A phenylalanine lies at the heart of the binding site on this target, a DUF488 domain-containing protein from Methanobrevibacter. It sits on a helix beside a tyrosine, and a 64-residue minibinder meets both with its second and third helices. All structures and outcomes here are computed, not observed in experiments.

Target sequence: MEIFTMVSSRKSAEEFFNNINQNKIELVLDVRLHNHSQLLGFTKGTDLEYFLDNISSCKYVHDERFCQTEEVLENYRKKIINWEEFEKKYLEFIEKRDMVTLFNKKYGNLHNVLILCSGKSPKTCHGRLLAQKLAKPPKKVIYL

Starting binder: MLKIKKDDSPEEIKKAMKEFIEKNKGKSKRKIIQELALAVLKEAPKNPKAIEVFKEVVEELKKN

Computed backbone of the complex, before any changes:
Amino acid sequence: MEIFTMVSSRKSAEEFFNNINQNKIELVLDVRLHNHSQLLGFTKGTDLEYFLDNISSCKYVHDERFCQTEEVLENYRKKIINWEEFEKKYLEFIEKRDMVTLFNKKYGNLHNVLILCSGKSPKTCHGRLLAQKLAKPPKKVIYL
Amino acid sequence: MLKIKKDDSPEEIKKAMKEFIEKNKGKSKRKIIQELALAVLKEAPKNPKAIEVFKEVVEELKKN
């Protein structure tokens, strides 16, 4: 299984869907707690699912079990915690919720999976942390 | 080519999409839908109503 990450910001729709098709992505796993924003005109979850269904064979799933909590997200937005503490809390949730076992049980038969999160870059994306836990050496996370 | 103006109504957008479909009638329905989807995505930042109209047009096309 190859694990990919992509942030929803700073990509045109064409770039986003070309990445999906070129890498034969079978599943977009959306780990954004709030997936209702249309910042780029297509990133609202229901619309993203519809476009994926009609442009590719890729499935879309928004699975809150892999998302950050509302409390931690709000604390980050209010600047009560910084990005480093936000990431630390997400790493704790990955272990506490046993997200790796949950992912392998539900999606382990797939070959190419994209972790979709919000952020300005792959380095400021909590989905990167999940992807790094899911990737099995010698395979590394592919940053799109 | 699909062209949508910032202030186009849902009805004007739907007309533009139907013209797009007519110009591409020699292609399979799946190919037409894929090309229309990509064209809509290019126009959606300008006029977000295009997304809901696209869904309506696609569902109508699938029924025919």

Each step makes changes to the running best, initially this starting binder.

## Step 1

Is the Leu41Tyr+Ile51Phe variant predicted to show enhanced affinity over the running best? No, diminished. The binder's Leu41, on helix 2, nestles among the target's Ala13, Phe17, Phe42 and Phe51, while its Ile51, on helix 3, meets target Asp47 and Phe51. The variant has no reliable placement. Rigid rings may fit poorly here, though either change could be responsible.

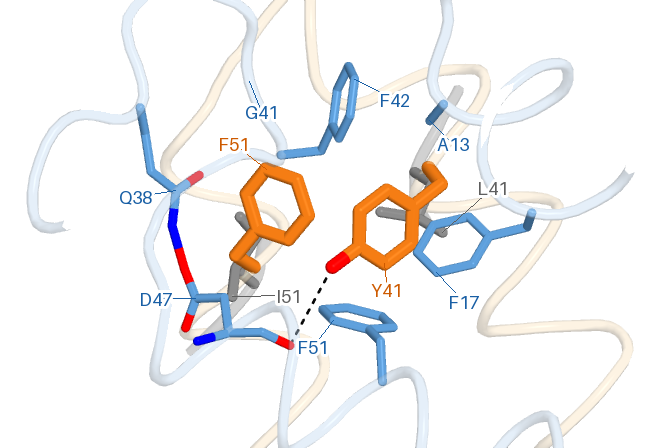
Leu41Tyr+Ile51Phe near target Phe17, Phe42 and Phe51, with old side chains gray, new ones orange and target residues blue. Dashes in these pictures mark polar contacts in a single prediction; the discussion ignores those that don't recur across predictions.

## Step 2

Would Lys55Phe+Lys62Arg make predicted binding worse or better? Worse. On binder helix 3, Lys55 forms a salt bridge with target Asp47 and leans on target Tyr50, while Lys62 hydrogen-bonds to target Asn54. The new binding geometry is uncertain, but phenylalanine cannot pair with a negative charge, which may explain the loss.

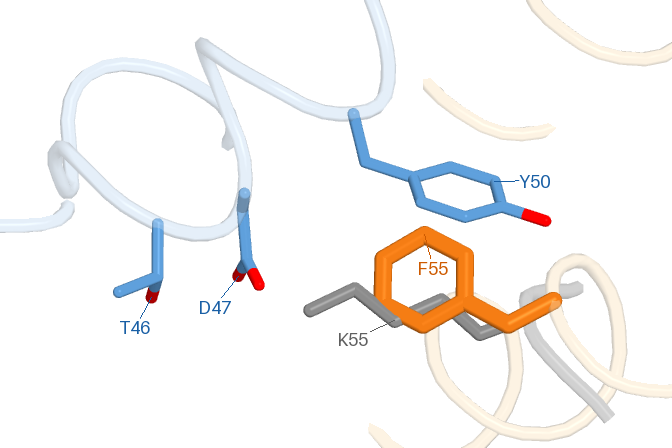
Lys55Phe beside target Thr46, Asp47 and Tyr50.

## Step 3

Should Ala44Thr+Pro45Gly be considered a predicted gain-of-binding variant? No, it is neutral. In the binder's loop, Ala44 only grazes target Gly41, and the larger threonine settles against it. Neither proline nor glycine at 45 makes lasting contact.

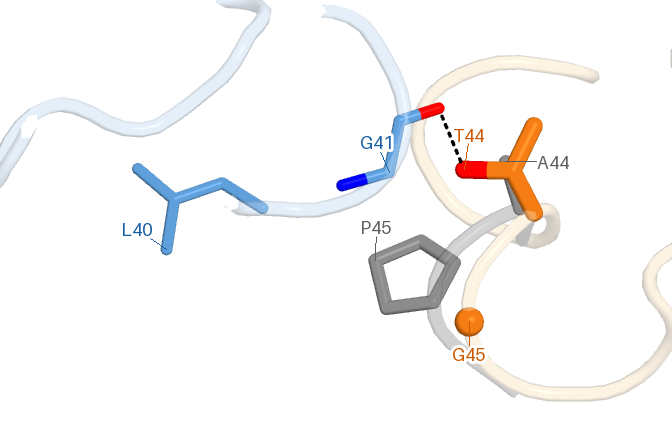
Ala44Thr+Pro45Gly near target Leu40 and Gly41.

## Step 4

Does Ile33Asn+Val40Phe make the modelled association less stable? No, stability is about the same. On binder helix 2, Asn33 keeps isoleucine's contact with target Asn54 and adds a hydrogen bond. The new Phe40 presses on target Phe51, which valine only brushed, but binder Ala37 loses that ring. Gains and losses may cancel.

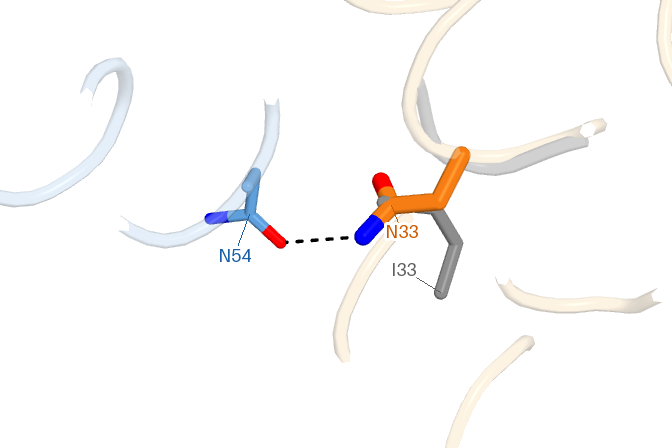
Ile33Asn beside target Asn54.

## Step 5

Is Ile33Val+Lys55Arg predicted to be a stronger binder than the running best? No, equivalent. The binder's smaller Val33 still reaches target Asn54. Its Arg55 preserves the contacts with target Asp47 and Tyr50 and adds a hydrogen bond to the backbone of target Thr46. Binder Lys62, meanwhile, loses its bond to target Asn54.

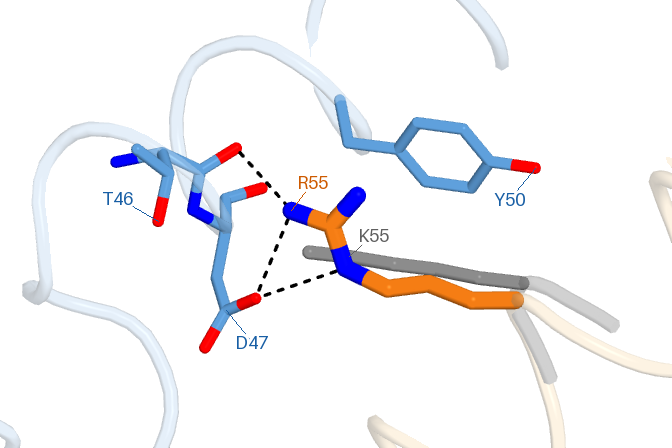
Lys55Arg with target Thr46, Asp47 and Tyr50.

## Step 6

Is Ile51Ala+Phe54Trp expected to enhance affinity? No, to diminish it. The binder's Ile51 and Phe54 both cover target Phe51, and Phe54 also meets target Tyr50. The variant cannot be placed with confidence. Alanine may leave a gap, or tryptophan may crowd the target's rings.

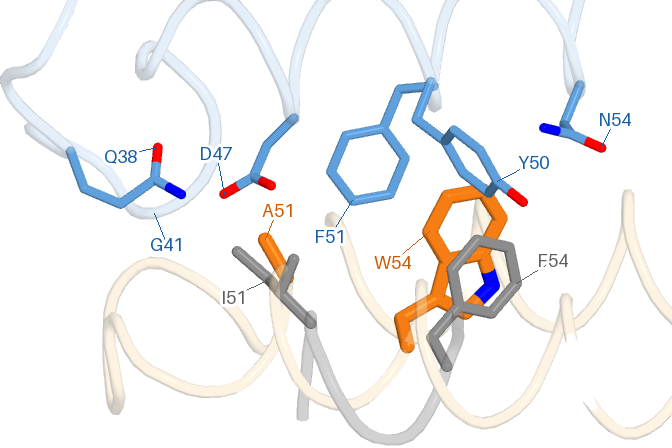
Ile51Ala+Phe54Trp near target Asp47, Tyr50 and Phe51.

## Step 7

Hypothetically, would Gln34Leu+Pro45Ile make this binder worse or better? Neither, in the prediction. On binder helix 2, Leu34 rests against target Ile55 as glutamine did. In the loop, Ile45 finds target Leu40, where proline had no regular partner. The added hydrophobic surface brings no evident reward.

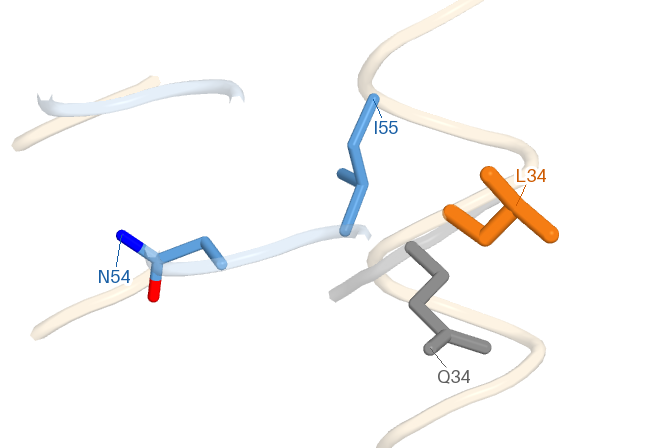
Gln34Leu beside target Asn54 and Ile55.

## Step 8

Does Lys55Met+Glu59Lys count as a predicted gain of binding? No, as a loss. Methionine resembles the binder's Lys55 in shape but lacks the charge that pairs with target Asp47. One turn along, Glu59 hydrogen-bonds to target Tyr50, and lysine cannot accept such a bond. With no dependable model of the complex, both remain suspects.

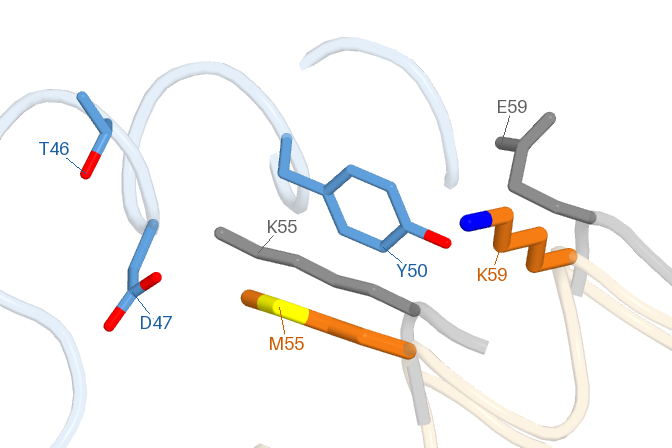
Lys55Met+Glu59Lys near target Asp47 and Tyr50.

## Step 9

Does Leu38Arg+Leu41Gly make the computed association less stable? Yes, much less, and the binder finds no convincing position. Arginine puts a charge where binder Leu38 touches the nonpolar target Ile55. Glycine removes the side chain that fills the target's patch around Phe17, and may also loosen binder helix 2.

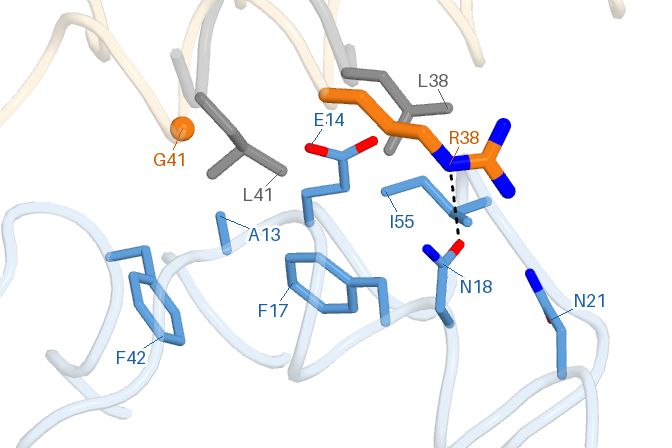
Leu38Arg+Leu41Gly near target Ala13, Phe17, Phe42 and Ile55.

## Step 10

Is Leu41Lys+Val58Ile a stronger binder in the prediction? No, far weaker, with its placement unresolved. Isoleucine modestly enlarges binder Val58, which lies against target Tyr50. Lysine at 41 seems the likelier problem, since burying a charge among the target's phenylalanines is costly, but the changes are not separated.

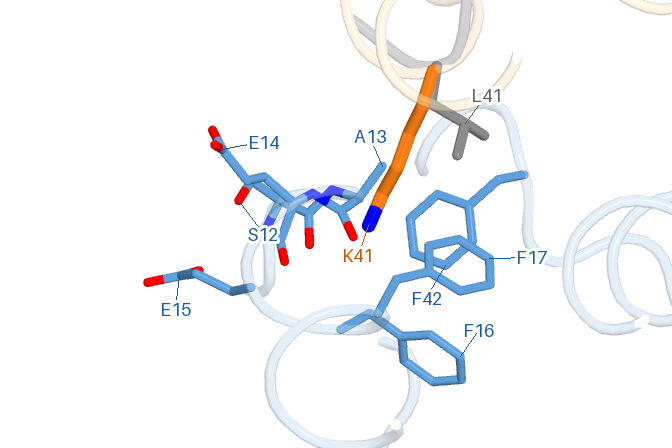
Leu41Lys, laid onto the earlier design's pose, near target Ala13, Phe17 and Phe42.

## Step 11

Does Leu41Arg+Phe54Val show enhanced predicted affinity? No, greatly diminished. Arginine again brings charge to the hydrophobic patch, while valine removes the binder ring that meets target Tyr50 and Phe51. No trustworthy arrangement emerges. Aromatic, tiny and charged replacements for binder Leu41 have all fared badly, suggesting a need for a medium-sized aliphatic group, although each came with another change.

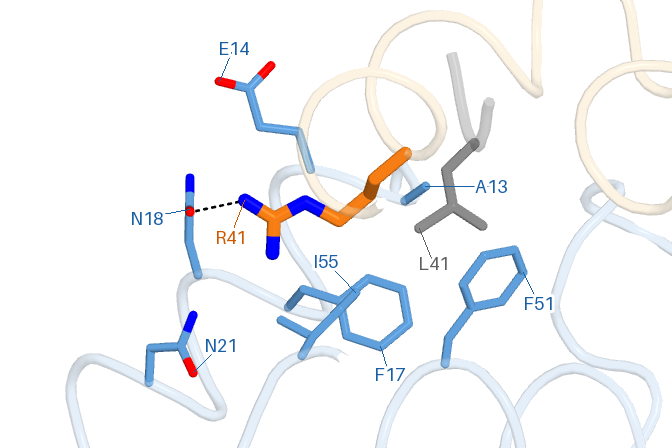
Leu41Arg near target Ala13, Phe17 and Phe51.

## Step 12

Would Lys55Phe+Lys62Gly worsen or improve modelled binding? It worsens it greatly, leaving the geometry uncertain. The binder again gives up its salt bridge to target Asp47. This variant differs from step 2 only at binder position 62, so the steeper fall points there: unlike arginine, glycine offers no side-chain hydrogen bond to target Asn54 and may fray the helix end.

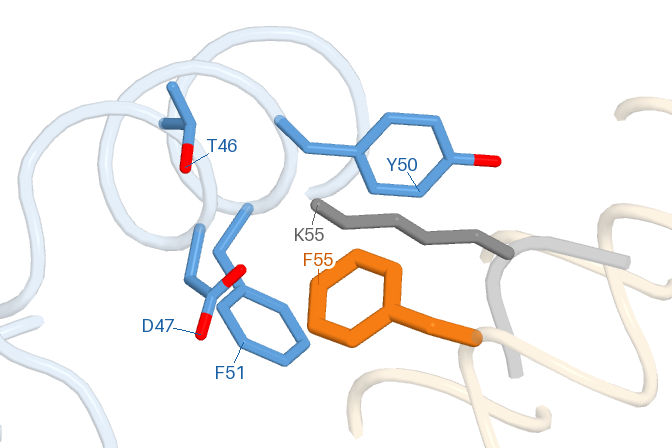
Lys55Phe near target Asp47, Tyr50 and Phe51.

## Step 13

Should Ala37Trp+Ile51Tyr be expected to gain binding? No, predicted binding is neutral. On binder helix 2, Trp37 keeps alanine's contacts with target Phe51 and Ile55 and extends to target Phe17. Binder Tyr51 leaves target Asp47 but spans target Ala13, Gly41, Phe42 and Phe51.

In exchange, binder Leu41 loses target Phe42 and Phe51, and binder Phe54 loses target Tyr50. The large rings seem to redistribute the packing without improving it.

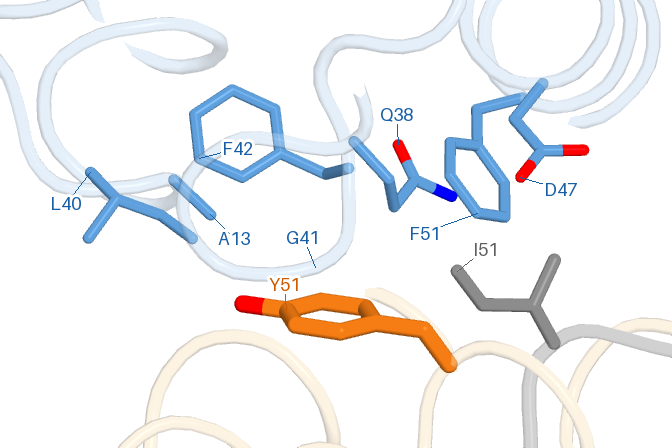
Ile51Tyr among target Ala13, Gly41, Phe42 and Phe51.

## Step 14

Is Ala37Phe+Pro45Leu predicted to destabilize the association? Yes, it becomes less stable. Binder Ala37 faces target Phe51 and Ile55, while Pro45 has no steady partner. The variant yields no credible placement, and the contacts do not explain why: tryptophan at 37 and isoleucine at 45 were each tolerated in other combinations.

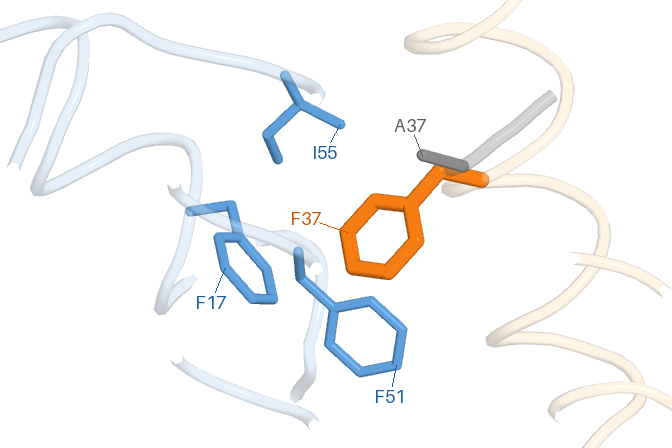
Ala37Phe near target Phe17, Phe51 and Ile55.

## Step 15

Is Ile33Tyr+Gln34Leu expected to bind more strongly than the running best? No, far more weakly, and without a well-defined position. The original binder residues touch target Asn54 and Ile55, respectively. Since Leu34 was tolerated in step 7, suspicion falls on tyrosine, perhaps too bulky for a spot that accepts isoleucine, valine and asparagine.

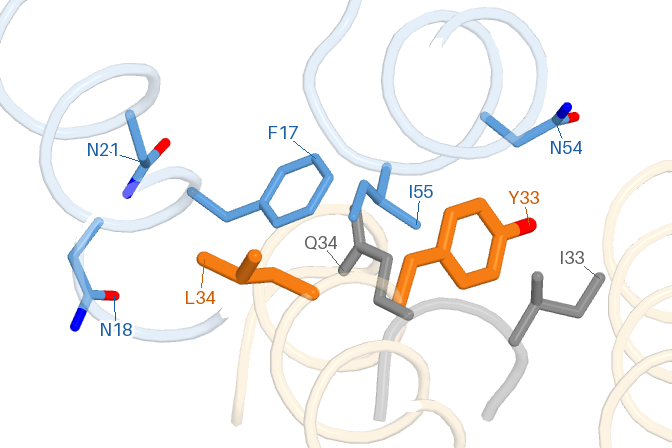
Ile33Tyr+Gln34Leu near target Phe17, Asn54 and Ile55.

## Step 16

Does Gln34Lys+Val58Ala show enhanced computed affinity? Yes, and it becomes the running best. Binder Lys34 keeps the contact with target Ile55, presumably through its hydrocarbon stem. Binder Ala58 still touches target Tyr50, and neighbouring Glu59 now rests against that ring as well as hydrogen-bonding to it. Alanine may allow a closer fit and suits a helix better than valine, but neither change can be credited alone.

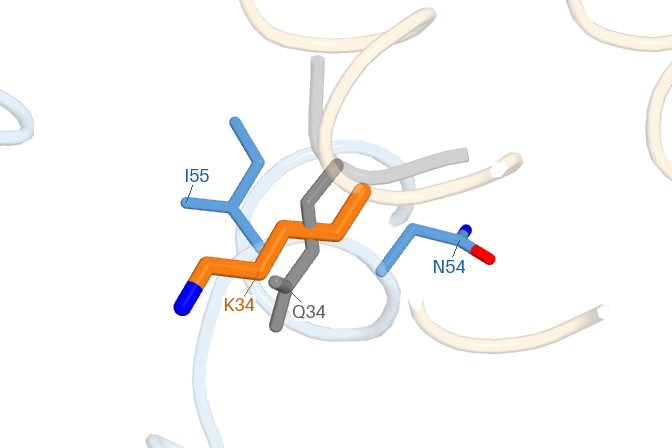
Gln34Lys beside target Asn54 and Ile55.

## Step 17

Would Lys55Arg+Glu59Asp make predicted binding worse or better? Worse. Binder Arg55 retains the salt bridge to target Asp47 and adds backbone hydrogen bonds involving target Thr46 and Tyr50. The shorter binder Asp59 still hydrogen-bonds to Tyr50 but no longer lies against it. As arginine was tolerated in step 5, that lost packing is a plausible cause.

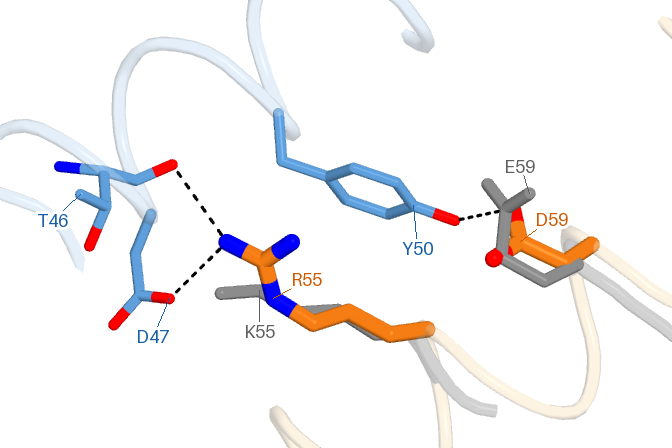
Lys55Arg+Glu59Asp near target Thr46, Asp47 and Tyr50.

## Step 18

Is Arg30Lys+Leu38Glu a predicted gain-of-binding variant? No, it loses binding in the model. On binder helix 2, Arg30 hydrogen-bonds to the backbone of target Ser56, which the shorter lysine fails to hold. Glu38 still touches target Ile55 but sets a charge against a nonpolar surface. Binder Glu59 also loses its packing against target Tyr50. Any of these could contribute.

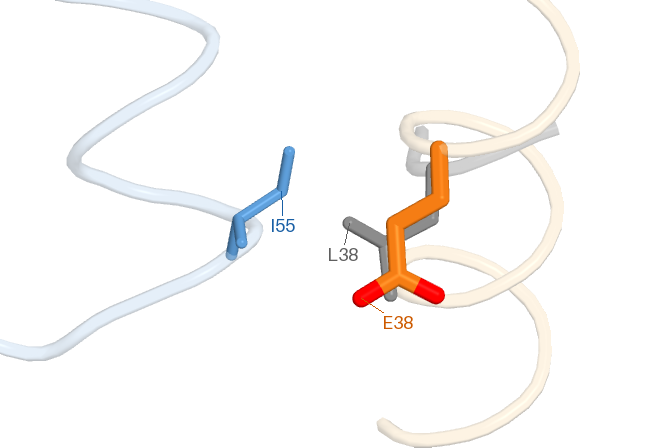
Leu38Glu beside target Ile55.

## Step 19

Does Ala16Gly+Lys46Asn make the modelled association less stable? No, far more stable, and both changes are kept. Position 16, on binder helix 1, has no lasting target contact before or after. In the binder's loop, Asn46 settles against target Gly41, whereas lysine had no steady partner.

Binder Pro45 now nestles against target Phe42 and forms a backbone-to-backbone hydrogen bond with it, though binder Ala37 loses target Ile55. Asparagine may favor a loop shape that fits the target's own loop, but an indirect effect of Gly16 cannot be excluded.

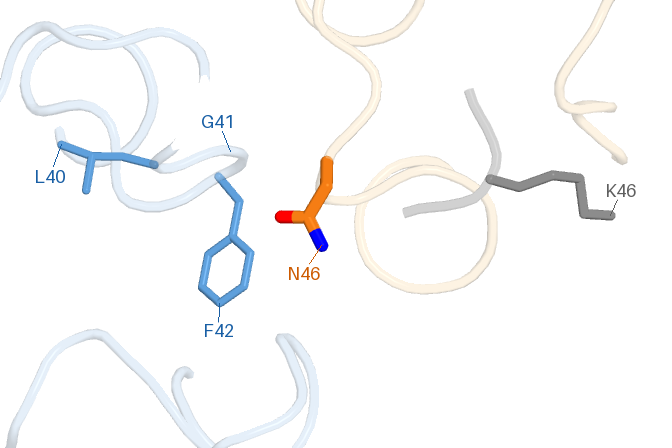
Lys46Asn near target Leu40, Gly41 and Phe42, with the old binder laid onto the new pose.

## The resulting design

The best design overall carries Ala16Gly+Gln34Lys+Lys46Asn+Val58Ala. It is predicted to bind far better than the starting binder, with a confidently modelled interface.

Final binder: MLKIKKDDSPEEIKKGMKEFIEKNKGKSKRKIIKELALAVLKEAPNNPKAIEVFKEVAEELKKN

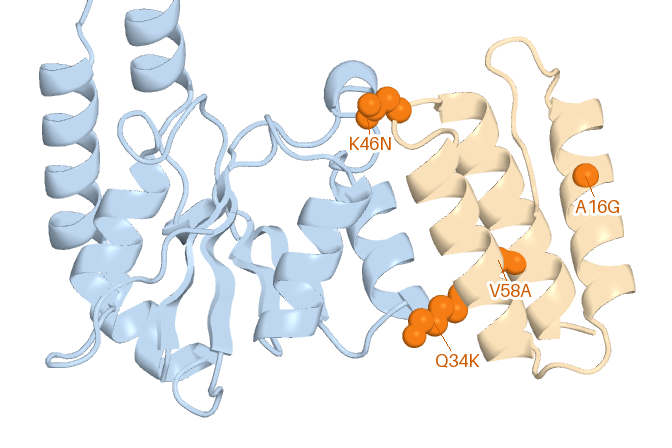
The whole final complex, with the target pale blue, the binder pale orange and side chains that differ from the start as orange spheres.

## What the target wants

The predictions favor hydrophobic cover for the target's Phe17, Phe42, Tyr50 and Phe51, supplied by binder Leu41, Ile51 and Phe54, with Ala37 and Val40 alongside. Binder Leu38 and Lys34 cover target Ile55, and a modestly sized residue at 33 meets target Asn54.

Around this core, they favor a positive residue at binder position 55 for target Asp47, Ala58 and Glu59 against target Tyr50, Arg30 reaching the target backbone at Asp53 and Ser56, and a long polar residue at 62 near target Asn54. The largest predicted gain comes with the binder's Pro45 and Asn46 lying against target Gly41 and Phe42.

The predictions disfavor replacing binder Leu41 or Phe54, putting charge at 38, removing it at 55, shortening Glu59, and placing tyrosine at 33 or glycine at 62. Because the changes come in pairs, these preferences are inferences, and extra contacts alone often leave predicted binding no better.